Biochemist: The target is the tyrosine-protein phosphatase domain of human dual specificity protein phosphatase 7: FPVQILPYLYLGCAKDSTNLDVLGKYGIKYILNVTPNLPNAFEHGGEFTYKQIPISDHWSQNLSQFFPEAISFIDEARSKKCGVLVHCLAGISRSVTVTVAYLMQKMNLSLNDAYDFVKRKKSNISPNFNFMGQLLDFERTLGL

The starting nanobody, numbered sequentially along its chain, is: QVQLQESGGGLVQAGGSLRLSCTTSGFLSRRTVLSWFRQAPGEEREFVGAILLAMDLTDYADSVKGRFTISRDNAKNTFYLQMNSLKTEDTAVYYCARGNFNQIDRADYVWGQGTQVTVSS

Folding the sequences together gives this model.
């Protein structure tokens, strides 16, 4: 099941993104897909707004270049009073990285505090060390 | 020049426990990754686990997950590999290594000399 991070923000896996009952239950209308190849299951139905960030869970990938548009997408859902699901394949690395970046900027949290915030809600998170390094660089950019 | 020194290897019965230590010289930063690798005779050196110093985040190979734990002592520039529930398959020379989170080429790592761990049945 998706994990609620904020009243409007949910963190999950690919299976969660295809579960209409769950999406409906949580009022999710925005889906941020952080994978290169997983399809957006309900894209053509008009009910959901999608953004896909085409990044593999790999040490060579630059996910941080997408932080501004990911954050904007999440904030759009908030402004429309809709839930947003941020997901990747397993919900432990890519989607976590984006979620932590959002919390850092939105709530003015250090990397440590934002990561701990997510970890308390989803204990099995494990972003790769390259993505953690990108979050360290993002922290410095934000002046935190 | 950064140097690493392993200690704590030895002979242990299957099901037993052993703690390896690695001392490192030089400055440690939030970007530093301290790792353990092992090499059995005739095999390639394989990843065991690592800790990223920024947040003391750990990652482990599937073969050791739940049995091995990495920790560190900042005051002593020392990090540890606690090995529990040891199996004969864990027999190897264990190496500690140091790099940054963005260093993926083993040629860029600083390596210790290795310490032998032998698990008897």
């Amino acid at each position: 099941f998706p994990v609620q991070i904020l009243p409007y923000l949910y963190l999950g896996c690919a299976k969660d993104s295809t579960n209409l009952d769950v999406l409906g239950k949580y009022g999710i209308k925005y889906i941020l897909n952080v994978t290169p190849n997983l399809p957006n299951a309900f894209e053509h139905g008009g009910e959901f707004t999608y953004k896909q960030i085409p990044i593999s869970d790999h040490w060579s990938q630059n996910l941080s270049q997408f932080f501004p548009e990911a954050i904007s997408f999440i904030d759009e859902a908030r402004s429309k009073k809709c839930g947003v699901l941020v997901h990747c394949l397993a919900g432990i690395s890519r989607s976590v990285t984006v979620t932590v970046a959002y919390l850092m900027q939105k709530m003015n949290l250090s990397l440590n505090d934002a990561y701990d915030f997510v970890k308390r809600k989803k204990s099995n998170i494990s972003p790769n060390f390259n993505f953690m390094g990108q979050l360290l660089d993002f922290e410095r950019t934000l002046g935190l | 020049q950064v140097q690493l020194q392993e200690s704590g290897g030895g002979l242990v019965q299957a099901g037993g426990s052993l703690r390896l230590s690695c001392t490192t010289s030089g400055f440690l930063s939030r970007r530093t990754v301290l790792s353990w690798f092992r090499q059995a005779p005739g095999e390639e050196r394989e990843f065991v686990g690592a800790i990223l110093l920024a947040m003391d985040l750990t990652d482990y190979a599937d073969s050791v997950k739940g049995r091995f734990t990495i920790s560190r002592d900042n005051a002593k520039n020392t990090f540890y590999l606690q090995m529990n529930s040891l199996k004969t398959e864990d027999t190897a020379v264990y190496y500690c290594a140091r790099g940054n989170f963005n260093q993926i080429d083993r040629a860029d790592y600083v390596w210790g000399q290795g310490t032998q761990v032998t698990v008897s049945s």

Structural biologist: Every structure and outcome here is a computed prediction, not a measurement.

Biochemist: The first step is F101V, in the binder's CDR3. Is it worth synthesizing for tighter binding?

Structural biologist: Likely yes: it is predicted to bind far better and becomes the current lead. Valine rests against target F129 and G133 just as phenylalanine does, and binder R31 gains contact with target L136. A compact side chain may sit more comfortably against this helix, though the contacts hardly explain so large a gain.

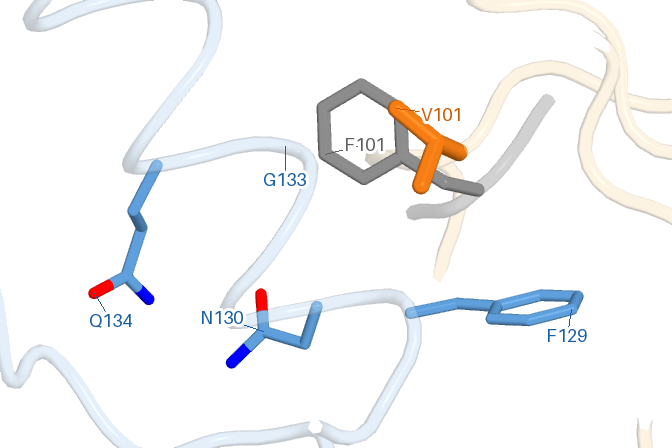
F101V beside target F129, N130, G133 and Q134, with the old side chain gray, the new one orange and target residues blue. The close-ups each come from a single predicted structure, whose polar contacts are dashed; the text goes by what most predictions agree on, which may be fewer bonds.

Biochemist: Is predicted binding enhanced by I51Y, in CDR2?

Structural biologist: No, it is modelled as slightly diminished, so isoleucine stays. Either residue only grazes target F129. Binder R30 gains contact with target L136 while binder I104 leaves target W59, but the larger ring itself finds nothing new to hold.

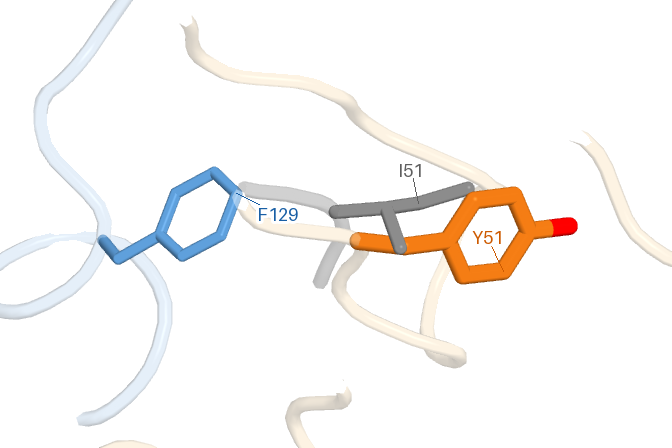
I51Y shown with target F129.

Biochemist: Would R31S/L34I/I104L, spanning CDR1 and CDR3, be preferred over the current lead?

Structural biologist: No, predicted binding is about the same, and the changes are dropped. Serine gives up arginine's salt bridge to target D137 and most of its contact with L136, but also removes a positive charge near target R140, which may compensate. Binder position 34 has no lasting target contact either way, and L104 only brushes target W59, where isoleucine packs.

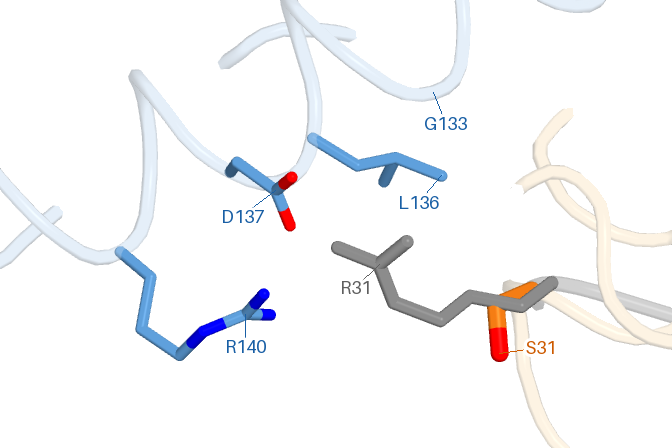
R31S near target G133, L136, D137 and R140.

Biochemist: Is D59I, in CDR2, expected to strengthen the binder's hold?

Structural biologist: No, predicted binding gets weaker, so aspartate stays. Both side chains lie against target F129. Elsewhere, binder R30 meets target L136 and binder R31 is no longer close to target R140, neither of which explains the loss. Being next to an aromatic ring does not guarantee that a hydrophobic residue will help.

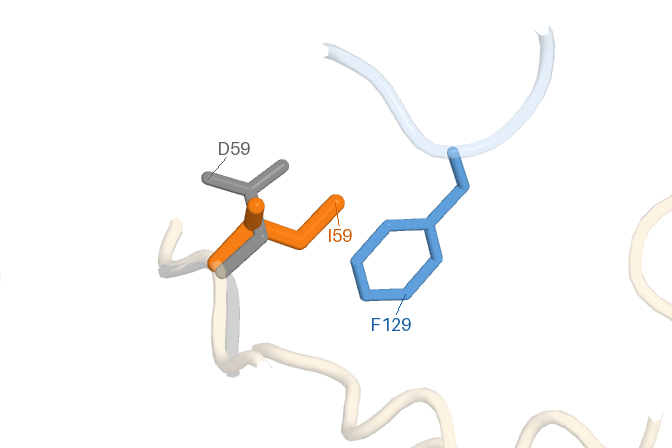
D59I beside target F129.

Biochemist: Is M55W, also in CDR2, worth making?

Structural biologist: No, it is predicted to bind far worse, and the current lead stands. Tryptophan keeps methionine's contacts with target L111, N112, Y115 and M132, and adds a hydrogen bond to N112. However, binder L52 and L57 both lose target M132, and binder R30 loses its hydrogen bond to N112. The bulky ring probably disrupts its neighbors' packing, outweighing even new hydrogen bonds from binder R31 and N102.

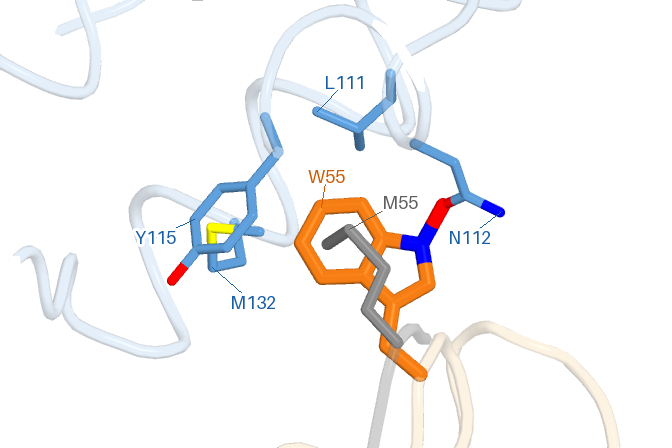
M55W among target L111, N112, Y115 and M132.

Biochemist: Does R31Y/M55I enhance binding in the predictions?

Structural biologist: Yes, computed binding is slightly enhanced, making this the current lead. Tyrosine lies against target L136 and D137, replacing the salt bridge to D137 with a hydrogen bond and removing the like charge near target R140. Isoleucine keeps target N112, Y115 and M132 but loses L111. The backbone of binder A54 also gains a hydrogen bond to N112, and binder A50 meets target F129. Either change could be responsible.

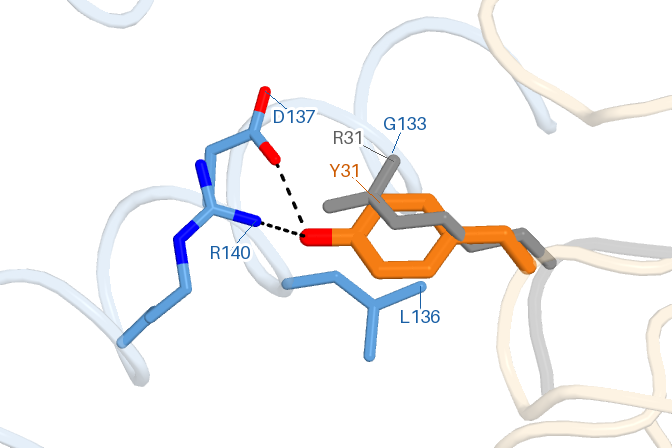
R31Y near target G133, L136, D137 and R140.

Biochemist: Would G99A/N102H, in CDR3, be preferred for engaging the target?

Structural biologist: No, neither design is predicted to bind better, so the pair is set aside. Binder position 99 makes no stable target contact before or after. Asparagine at 102 skims the target helix, whereas histidine settles against its G133 and hydrogen bonds to D137. Binder V101 loses G133, however, and binder D105 replaces I104 against target W59, so gains and losses may cancel.

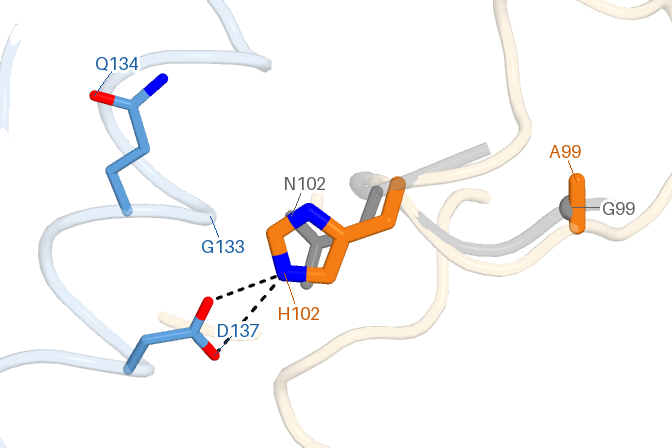
G99A/N102H with target G133, Q134 and D137.

Biochemist: Does I55L/N100H/N102H strengthen the modelled grip?

Structural biologist: Yes, predicted binding strengthens slightly, and all three changes enter the current lead. Binder H102 lies against target G133 and D137 and hydrogen bonds to the latter, while position 100 still lacks a steady partner. Leucine at 55 keeps target N112 and Y115 but loses M132; binder L57 gains Y115, and binder A54 loses its backbone hydrogen bond. H102 is a tempting explanation, but it gives no gain alongside G99A, and no step isolates it.

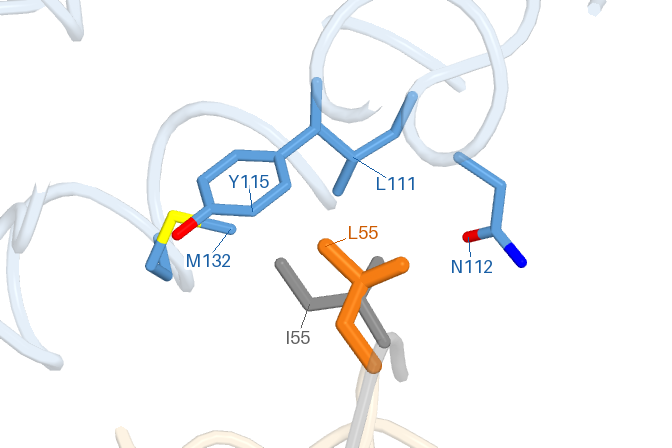
I55L among target L111, N112, Y115 and M132.

Biochemist: Is L55I/G99A/D105E worth synthesizing?

Structural biologist: Probably not; predicted binding looks unchanged, and the current lead stays. Isoleucine recovers target M132, but binder L57 loses both M132 and Y115. In CDR3, the longer glutamate reaches target W59 as binder I104 lets go, and A99 makes no lasting contact. The contacts seem mostly to change hands.

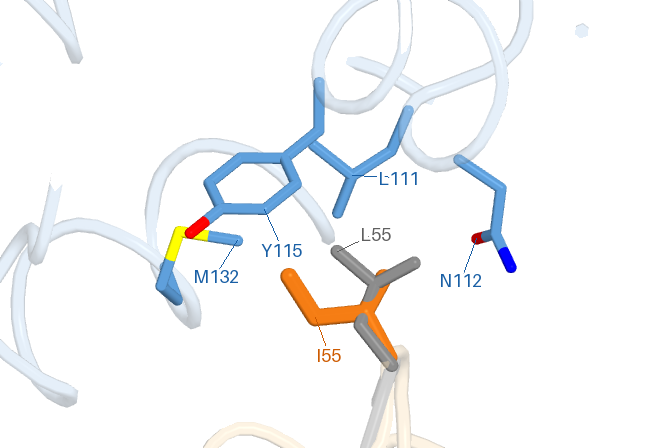
L55I among target L111, N112, Y115 and M132.

Biochemist: Is binding expected to be enhanced by L52W, in CDR2?

Structural biologist: No, it is predicted to be greatly diminished, so leucine stays. Tryptophan retains target F129 and M132 and extends to L136, which binder A54 then loses. Hydrogen bonds from binder R30 to target N112 and from binder Y31 to the target D137 backbone also disappear, although binder H102 gains target N130 and Q134. As at position 55, extra bulk seems to unsettle the surrounding fit.

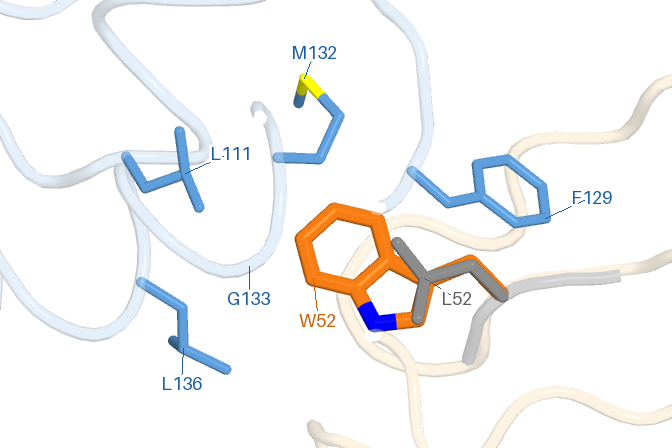
L52W with target L111, F129, M132, G133 and L136.

Biochemist: Would I104M, in CDR3, be preferred over the current lead?

Structural biologist: No, the two are computed to bind about equally, and isoleucine is kept. Methionine leans on target W59 as isoleucine does, and binder Y31 adds packing against target D137. The exact shape of the hydrophobic side chain here appears to matter little.

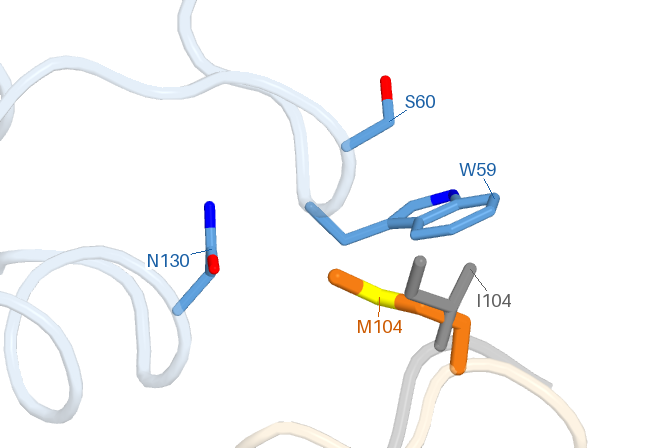
I104M beside target W59, S60 and N130.

Biochemist: Does T58F, in CDR2, strengthen the predicted hold?

Structural biologist: No, modelled binding stays roughly where it is, so threonine remains. Both residues merely skim target F129, suggesting that this position is poorly placed to use an aromatic ring. Binder L55 picks up target L111 and M132 without evident benefit.

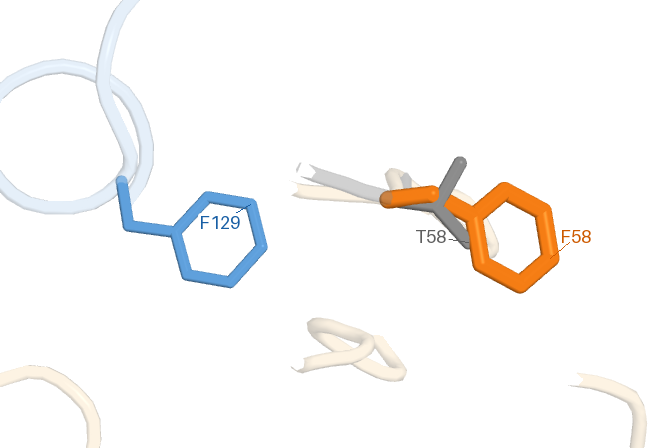
T58F shown with target F129.

Biochemist: Is D56G, in the same loop, worth making?

Structural biologist: Probably not; computed binding looks unchanged, and aspartate is retained. Neither residue has a stable partner on the target, which may be why removing the charged side chain matters so little.

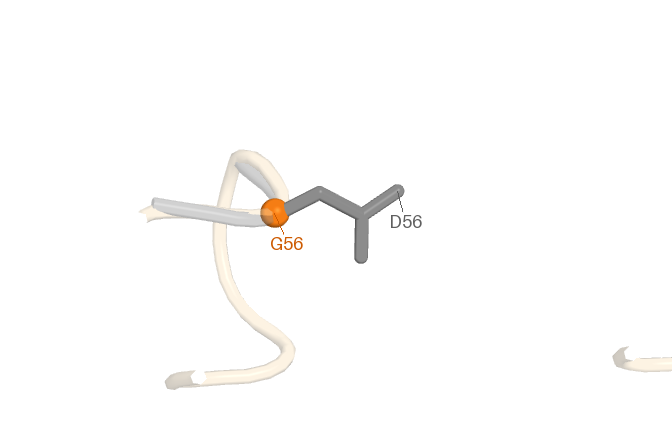
D56G, with no target residue close enough to be drawn.

Biochemist: Is predicted binding enhanced by L55I/D56G/I104L?

Structural biologist: No, it is modelled as essentially unaltered, and the current lead stands. Isoleucine at 55 adds target L111 and M132, and binder A54 regains its backbone hydrogen bond to target N112. Binder L57 meanwhile trades target Y115 and M132 for P127, perhaps offsetting that. Binder G56 has no steady contact, and L104 keeps the packing against target W59.

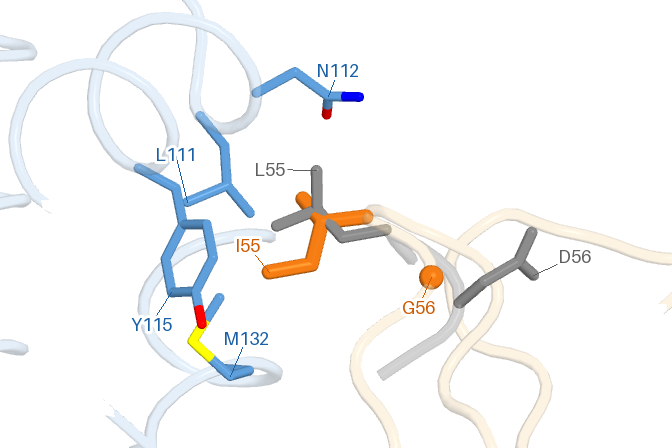
L55I/D56G with target L111, N112, Y115 and M132.

Biochemist: Which design comes out best overall?

Structural biologist: The one from the eighth step, which is predicted to bind far better than the start and differs from it by R31Y/M55L/N100H/F101V/N102H: QVQLQESGGGLVQAGGSLRLSCTTSGFLSRYTVLSWFRQAPGEEREFVGAILLALDLTDYADSVKGRFTISRDNAKNTFYLQMNSLKTEDTAVYYCARGHVHQIDRADYVWGQGTQVTVSS

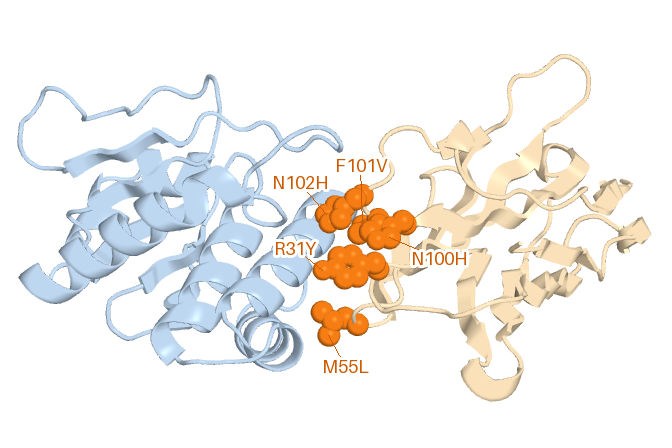
The whole final complex, with the target pale blue, the binder pale orange and side chains that differ from the start as orange spheres.

Biochemist: So what does this target want from a binder?

Structural biologist: The predictions favor modestly sized, mostly aliphatic side chains against its helices. Binder V33, L52, D59 and V101 gather around target F129, binder L52 and L57 cover target M132, and binder L55 and L57 meet target Y115. Valine in place of phenylalanine at binder 101 is the clearest gain. Leucine or isoleucine suits binder 55, and isoleucine, methionine or leucine is tolerated at 104, by target W59.

Polar partners complete the modelled interface. Binder R30 forms a salt bridge with target E139 and hydrogen bonds to N112, binder Y31 hydrogen bonds to target D137 and R140, and binder H102 also bonds to D137, though their separate contributions are uncertain.

The predictions argue strongly against tryptophan at binder 52 or 55, plainly against isoleucine at 59, and find no use for the aromatic rings tried at 51 and 58. They favor side chains that fit alongside their neighbors over bulky ones that gain contacts at those neighbors' expense.